The target is a bacterial L,D-TPase catalytic domain-containing protein.

Target sequence: MTPTPTDTPTPTDTPTPRPAVSFDYTENPADLANEGRWIDVDLSEQKVVAYEGSDPVQTFIVSTGLPAHPTVTGQFRIYVKLRSTPMAGPGYYLPGVPFTMYFYKGYGLHGTYWHNNFGHPMSHGCVNLSIPDSEWLFGFASVGTLVNIHP

Starting minibinder sequence: MEKDFTVKIEINGKKYTLDVKAKFSEEDDDDDDSADSKNLIKKSPDGKLLFQVIFIKEGDGYEVVVNVWDLKSDEPNPDLPIKVIVTKKN

Predicted complex (target, then binder):
Amino acid sequence: MTPTPTDTPTPTDTPTPRPAVSFDYTENPADLANEGRWIDVDLSEQKVVAYEGSDPVQTFIVSTGLPAHPTVTGQFRIYVKLRSTPMAGPGYYLPGVPFTMYFYKGYGLHGTYWHNNFGHPMSHGCVNLSIPDSEWLFGFASVGTLVNIHP
Amino acid sequence: MEKDFTVKIEINGKKYTLDVKAKFSEEDDDDDDSADSKNLIKKSPDGKLLFQVIFIKEGDGYEVVVNVWDLKSDEPNPDLPIKVIVTKKN
């Protein structure tokens, strides 16, 4: 049995929290009053709020990135919407992930059929919503919709 | 409609070539701005990277986005320069 081809990652430690990638964001919805429809992601409360201007329209409890794969902070724009898409990573493959909207590289908001532990970080950086909540948000947002993600 | 593409990806001076078959729905829905977008998962030939290749319909062509997961370090979407060239085969 050959040893696993493991790099020497961090010295001897198990998974270490990674610093979050951070860009400019706002914690004040009034700053985005002229954006029309936009999405607020509150990482500390594990909460998504859909806005029209400065007015909240809907609120969802979500699961964002685990400490080893924290969800980025900043202001991003949805660049693609996929009603169903495969997702994969080390040791896993998830067919048919519903209502996926990517906003930054491979990070997106999407439905989730493999857990229901919303309110607690669970992901590799994406924003996990229940399927009904993700369907609503998918119909609310368009390509170009601003996603404001903050601690 | 099935279309064949060659996707050439360069990351940190290392080059990868992927042959990709993408099937696009004939059911374009004008109310659904995702109707012609496709996401394909491909592993690099050396098994070290996982590529997410997204085809986004743009007028009479496609924009292609490639996202990367480094499987060895378990690092999704590393902050690396990625150069992508896409060629239709036919």

All structures and binding outcomes below are computed, and none is measured.

## Binder positions 33 and 41

The first candidate has glutamate in place of Asp33, which forms a salt bridge with target Lys81, and leucine in place of Ile41, which rests on target Pro86. It seems from the prediction to bind less strongly than the starting design, which remains the current lead. Leu41 adds contact with target Met87, but Glu33 loses the salt bridge. That loss may outweigh the extra packing, though neither substitution is tested alone.

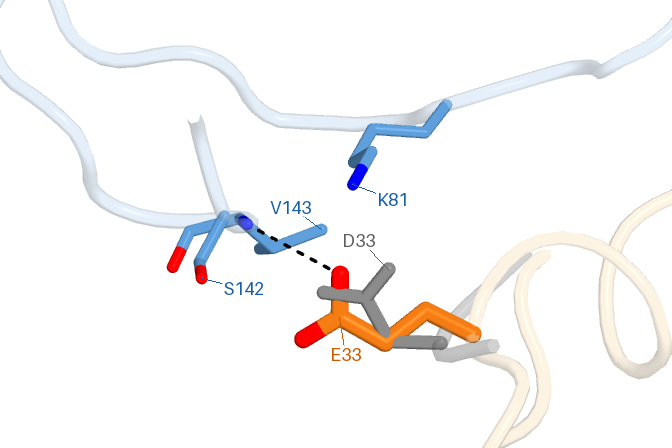
Glutamate (orange) in place of Asp33 (gray), with target Lys81, Ser142 and Val143 (blue). Dashes in these pictures mark polar contacts in a single prediction; the discussion ignores those that don't recur across predictions.

## Binder positions 41 and 76

Leucine in place of Ile41 is now paired with serine in place of Pro76, which lies against target His69. The pair is a predicted loss for binding and is dropped. Ser76 contacts target Lys105, Gly106 and Tyr107, but the binder shifts and its Trp69 leaves target Gly89, Tyr92 and His124. The displaced tryptophan may explain the loss.

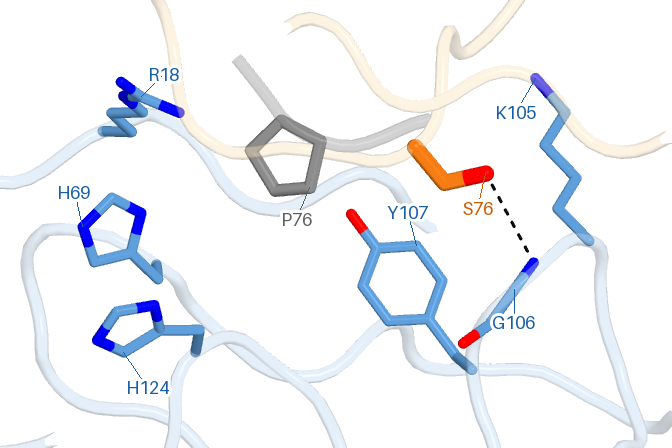
Serine in place of Pro76, with target His69, Lys105, Gly106 and Tyr107.

## Binder position 75

This candidate has tyrosine in place of Glu75, which only grazes target Arg18. Its computed binding is weaker than that of the current lead. The ring merely brushes target Arg18 and Val21, while binder Ser73 and Pro76 lose backbone hydrogen bonds. The added bulk seems to disturb its neighbours without finding a surface to cover.

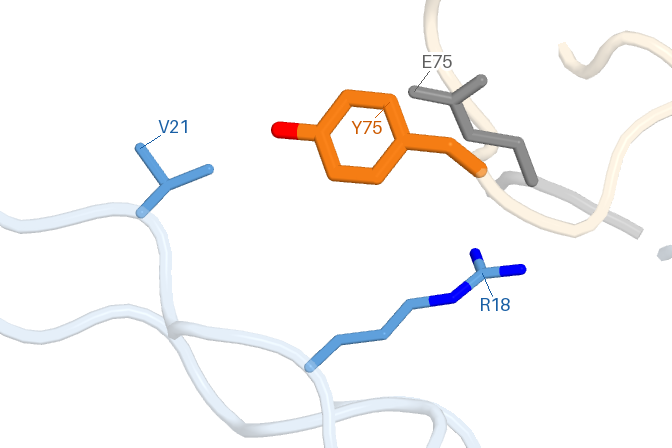
Tyrosine in place of Glu75, with target Arg18 and Val21.

## Binder positions 52 and 69

Aspartate goes in place of Gln52, which hydrogen-bonds to target Tyr102, and tyrosine in place of Trp69, which covers target Gly89, Pro90, Tyr92 and His124. The variant appears in the model to bind less strongly than the current lead. Both new residues make only glancing contact. Each is smaller than the one it replaces and probably falls short of its partners, but their effects cannot be separated.

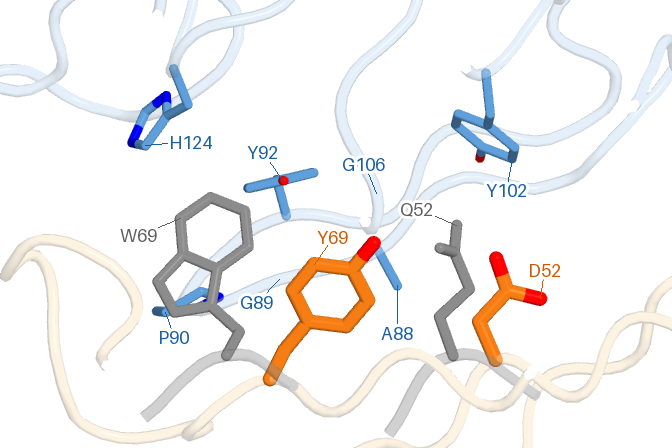
Tyrosine in place of Trp69 and aspartate in place of Gln52, with target Gly89, Pro90, Tyr92, Tyr102 and His124.

## Binder positions 38 and 72

The substitutions are glutamate in place of Lys38, at the fringe of target Leu82, and proline in place of Lys72, a loop residue with no stable target contact. Together they amount to a predicted loss for binding. Neither new residue engages the target, and binder Pro78 loses its backbone hydrogen bond to target Lys105. Proline restricts the backbone and may reshape the loop, though the altered charge could also matter.

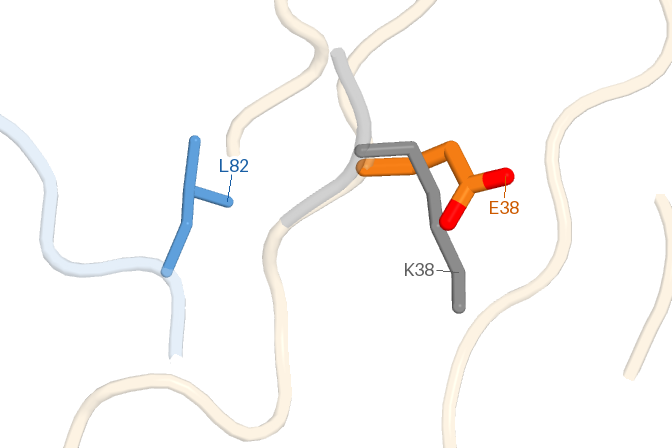
Glutamate in place of Lys38, with target Leu82.

## Binder positions 32 and 37

Serine goes in place of Asp32, the salt-bridge partner of target Arg83, and leucine in place of Ser37, which skims target Val80, Lys81 and Leu82. Computed binding falls far below that of the current lead. Leu37 packs against target Leu82, but neutral Ser32 cannot keep the salt bridge, and the binder moves. The missing charge pair and crowding by leucine are both plausible causes.

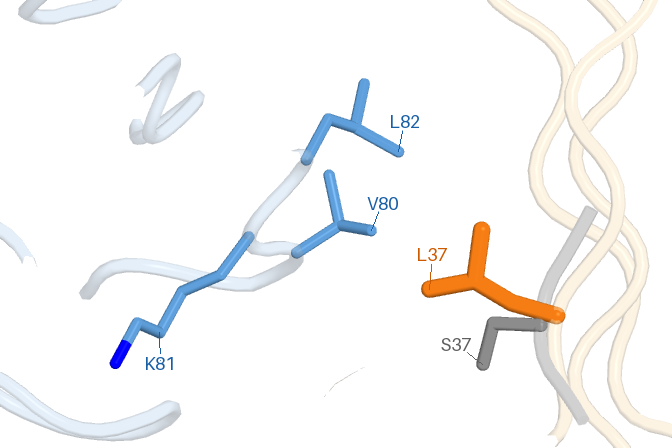
Leucine in place of Ser37, with target Val80, Lys81 and Leu82 and the old binder overlaid on the new pose.

## Binder position 41

This candidate has only tyrosine in place of Ile41, the strand residue resting on target Pro86. It seems from the prediction to bind more strongly and becomes the current lead. Tyr41 lies against target Met87 and Ala88, and binder Asn39 gains a hydrogen bond to the backbone of target Pro86. The broad ring probably covers this nonpolar stretch better, even though binder Trp69 slips off target Gly89 and Pro90.

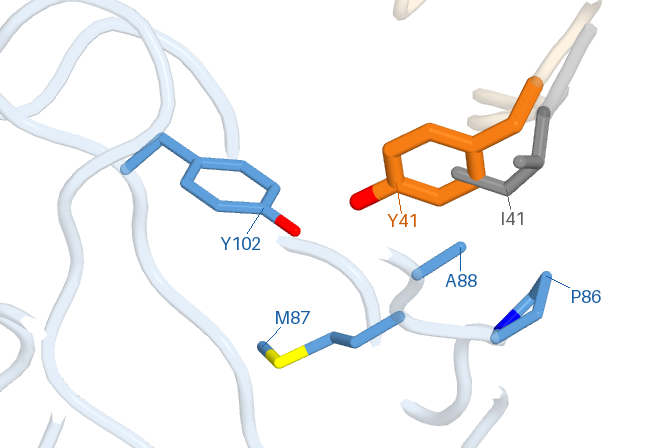
Tyrosine in place of Ile41, with target Pro86, Met87, Ala88 and Tyr102.

## Binder positions 41 and 67

Arginine goes in place of Tyr41, which covers target Met87 and Ala88, and aspartate in place of Asn67, which hydrogen-bonds to target Tyr79 and the Lys105 backbone. The predicted result is a large loss, and the current lead stands. No reliable pose emerges, so any explanation is tentative. Arginine brings charge to a nonpolar patch, while aspartate lacks the amide that can donate a hydrogen bond to a backbone carbonyl.

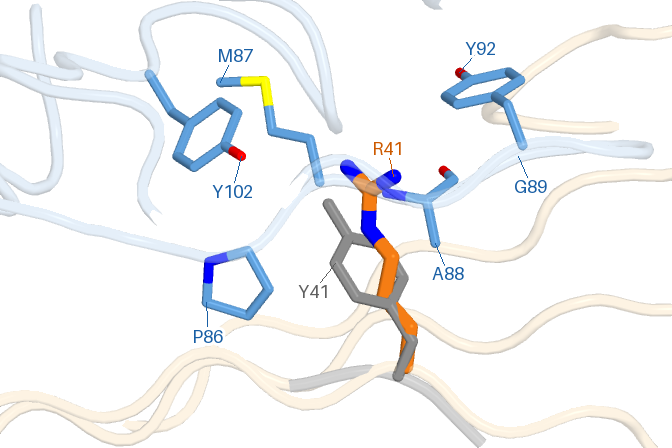
Arginine in place of Tyr41, overlaid on the earlier pose, with target Pro86, Met87 and Ala88.

## Binder position 76

The substitution is glutamate in place of Pro76, which in the current lead only brushes target Tyr107. Computed binding is about the same, and the substitution is not carried forward. Glu76 makes the same marginal contact, suggesting that this pose asks little of the side chain.

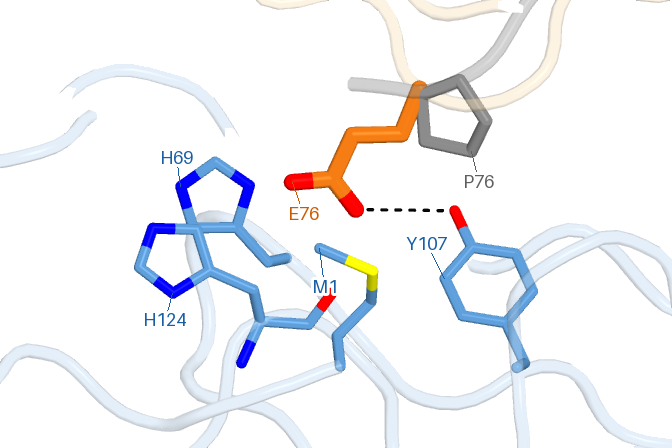
Glutamate in place of Pro76, with target His69, Tyr107 and His124.

## Binder positions 25 and 89

This candidate has glutamine in place of Ser25 and leucine in place of Lys89, both loop residues without lasting target contact. It appears in the model to bind more strongly and becomes the current lead, with Tyr41 retained. Neither new residue engages the target. Binder Trp69 returns to target Gly89 and Pro90, while binder Asp79 loses its salt bridge to target Lys105. The benefit is presumably indirect and cannot be assigned to either substitution.

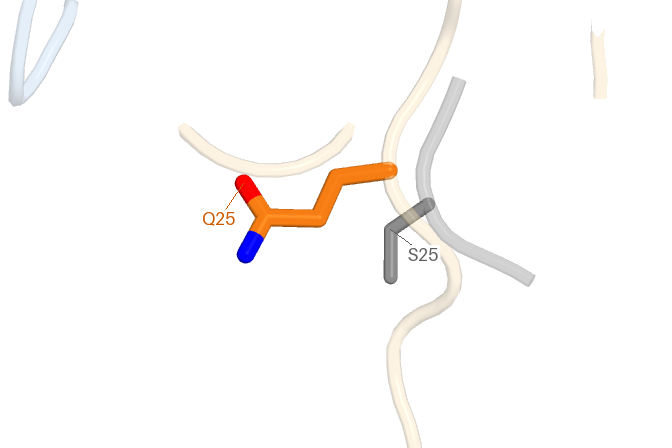
Glutamine in place of Ser25, with no target residue near enough to draw.

## Binder position 78

Alanine goes in place of Pro78, whose backbone hydrogen-bonds to target Lys105. This is a predicted loss for binding, so proline stays. Ala78 keeps the bond and adds packing against that lysine, but binder Trp69 moves from target Gly89 and Pro90 toward Gly106 and Tyr107. Proline's rigidity may help hold the loop in a favorable shape.

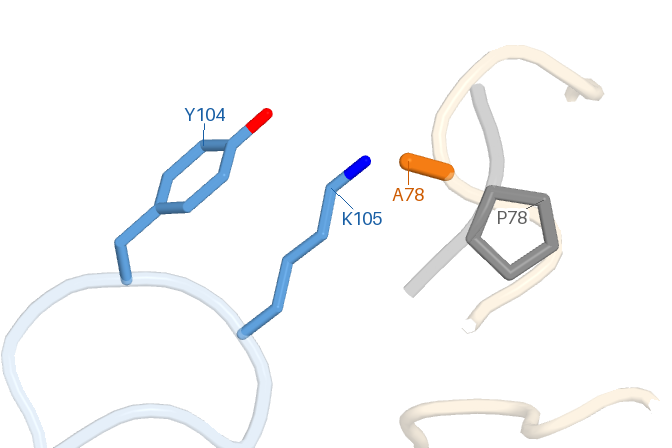
Alanine in place of Pro78, with target Tyr104 and Lys105.

## Binder positions 71 and 74

Glutamine goes in place of Leu71, which rests on target Pro90, and glycine in place of Asp74, whose backbone hydrogen-bonds to target Arg18 and His69. Computed binding roughly matches the current lead, which is kept. Both positions retain only faint contacts, and the binder shifts. New packing, including binder Ser34 on target Phe138 and binder Trp69 on target Tyr107, may compensate.

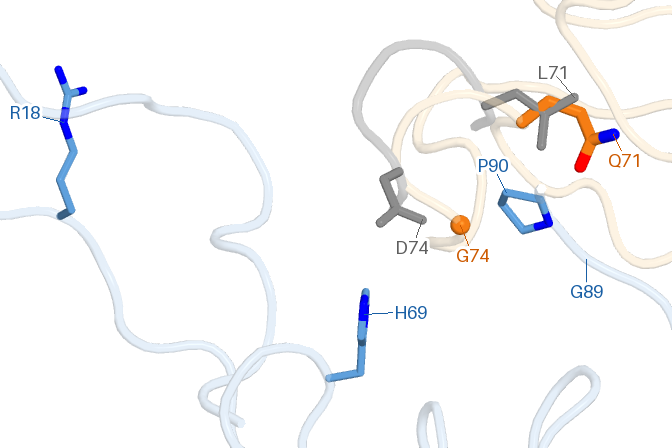
Glycine in place of Asp74 and glutamine in place of Leu71, with target Arg18, His69, Gly89 and Pro90.

## Binder positions 27 and 42

This candidate has methionine in place of Glu27 and leucine in place of Lys42, neither of which holds a target contact. It seems from the prediction to bind less strongly than the current lead. The new side chains also stay clear of the target, while binder Ile54 and Val65 lose contact with target Tyr102 and Tyr79, respectively. How the substitutions cause this is unclear.

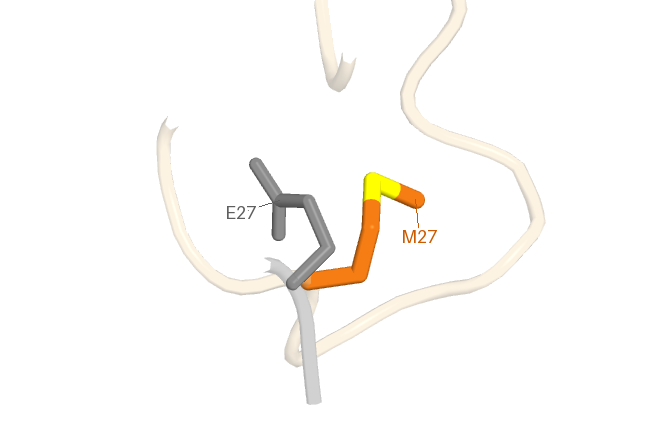
Methionine in place of Glu27, with no target residue close enough to show.

## Binder position 76 again

Glutamate in place of Pro76 is now tested on the current lead, where the proline packs against target His69 and its backbone hydrogen-bonds to target Tyr107. The predicted outcome is a large loss for binding. Glu76 instead makes a backbone hydrogen bond to target Arg18, the binder shifts, and its Val65 and Asn67 lose contacts with target Tyr79. The earlier neutral result suggests that proline matters mainly when the pose seats it against the target.

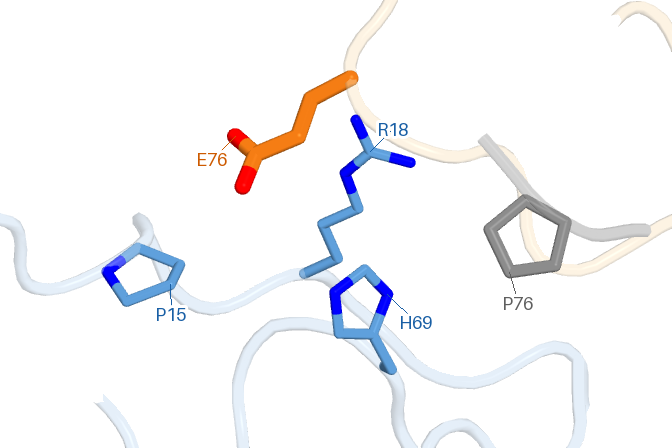
Glutamate in place of Pro76, with target Pro15, Arg18 and His69 and the old binder overlaid on the new pose.

## Binder positions 27 and 61

Methionine in place of Glu27 is paired with lysine in place of the strand residue Gly61, neither position having a stable target contact. Computed binding is far weaker than for the current lead. Both positions remain off the interface, yet binder Ser34, Asn67 and Trp69 each lose some packing. Replacing glycine may strain the fold, but the contacts do not explain so large a drop.

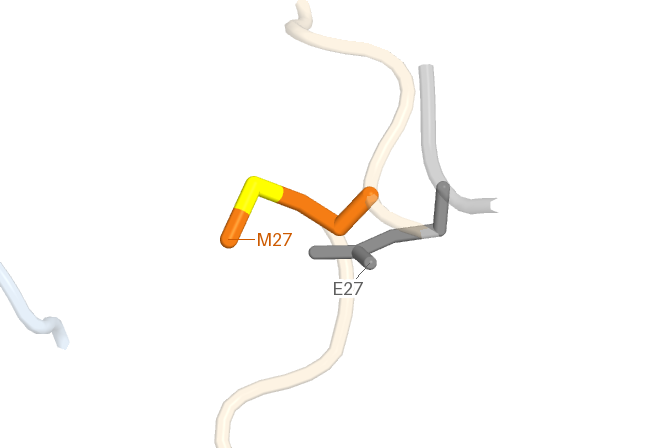
Methionine in place of Glu27, with no target residue within drawing range.

## Overall result

The best design carries glutamine in place of Ser25, tyrosine in place of Ile41 and leucine in place of Lys89. It is predicted to bind far more strongly than the starting design, with a confidently modelled interface.

Final sequence: MEKDFTVKIEINGKKYTLDVKAKFQEEDDDDDDSADSKNLYKKSPDGKLLFQVIFIKEGDGYEVVVNVWDLKSDEPNPDLPIKVIVTKLN

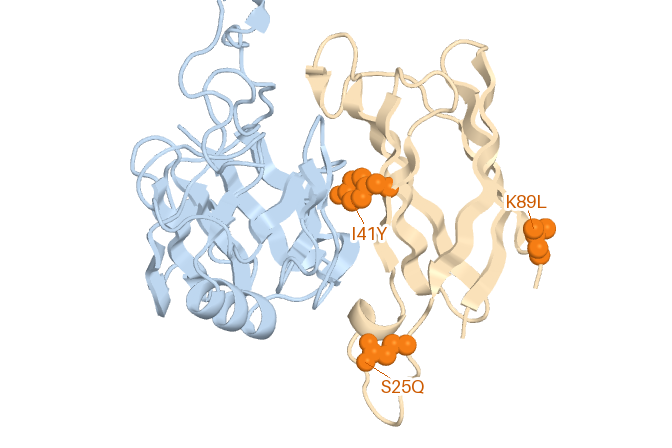
The final complex, with the target pale blue, the binder pale orange and the substituted side chains as orange spheres.

The predictions favor nonpolar and aromatic side chains along the binder's strands. Binder Tyr41, the only gain isolated by a single substitution, covers target Met87 and Ala88, and binder Trp69 spans target Gly89, Pro90, Tyr92 and His124. Binder Leu50, Ile54, Ile56 and Val65 add packing, though they are never varied.

Among polar contacts, the models favor keeping amides at binder positions 39, 52 and 67, which hydrogen-bond to target Thr85, Tyr102 and Tyr79, and an acid at position 32 opposite target Arg83. This evidence comes from contacts and paired substitutions only. Prolines at binder positions 76 and 78 are preferred beside target His69, Tyr107 and Lys105, whereas positions 71 and 74 appear more tolerant.

The predictions argue against tyrosine at binder position 75, shrinking positions 52 and 69 together, and charging positions 41 and 67 together. They also caution against treating residues off the interface as free to change, since such substitutions move computed binding in both directions.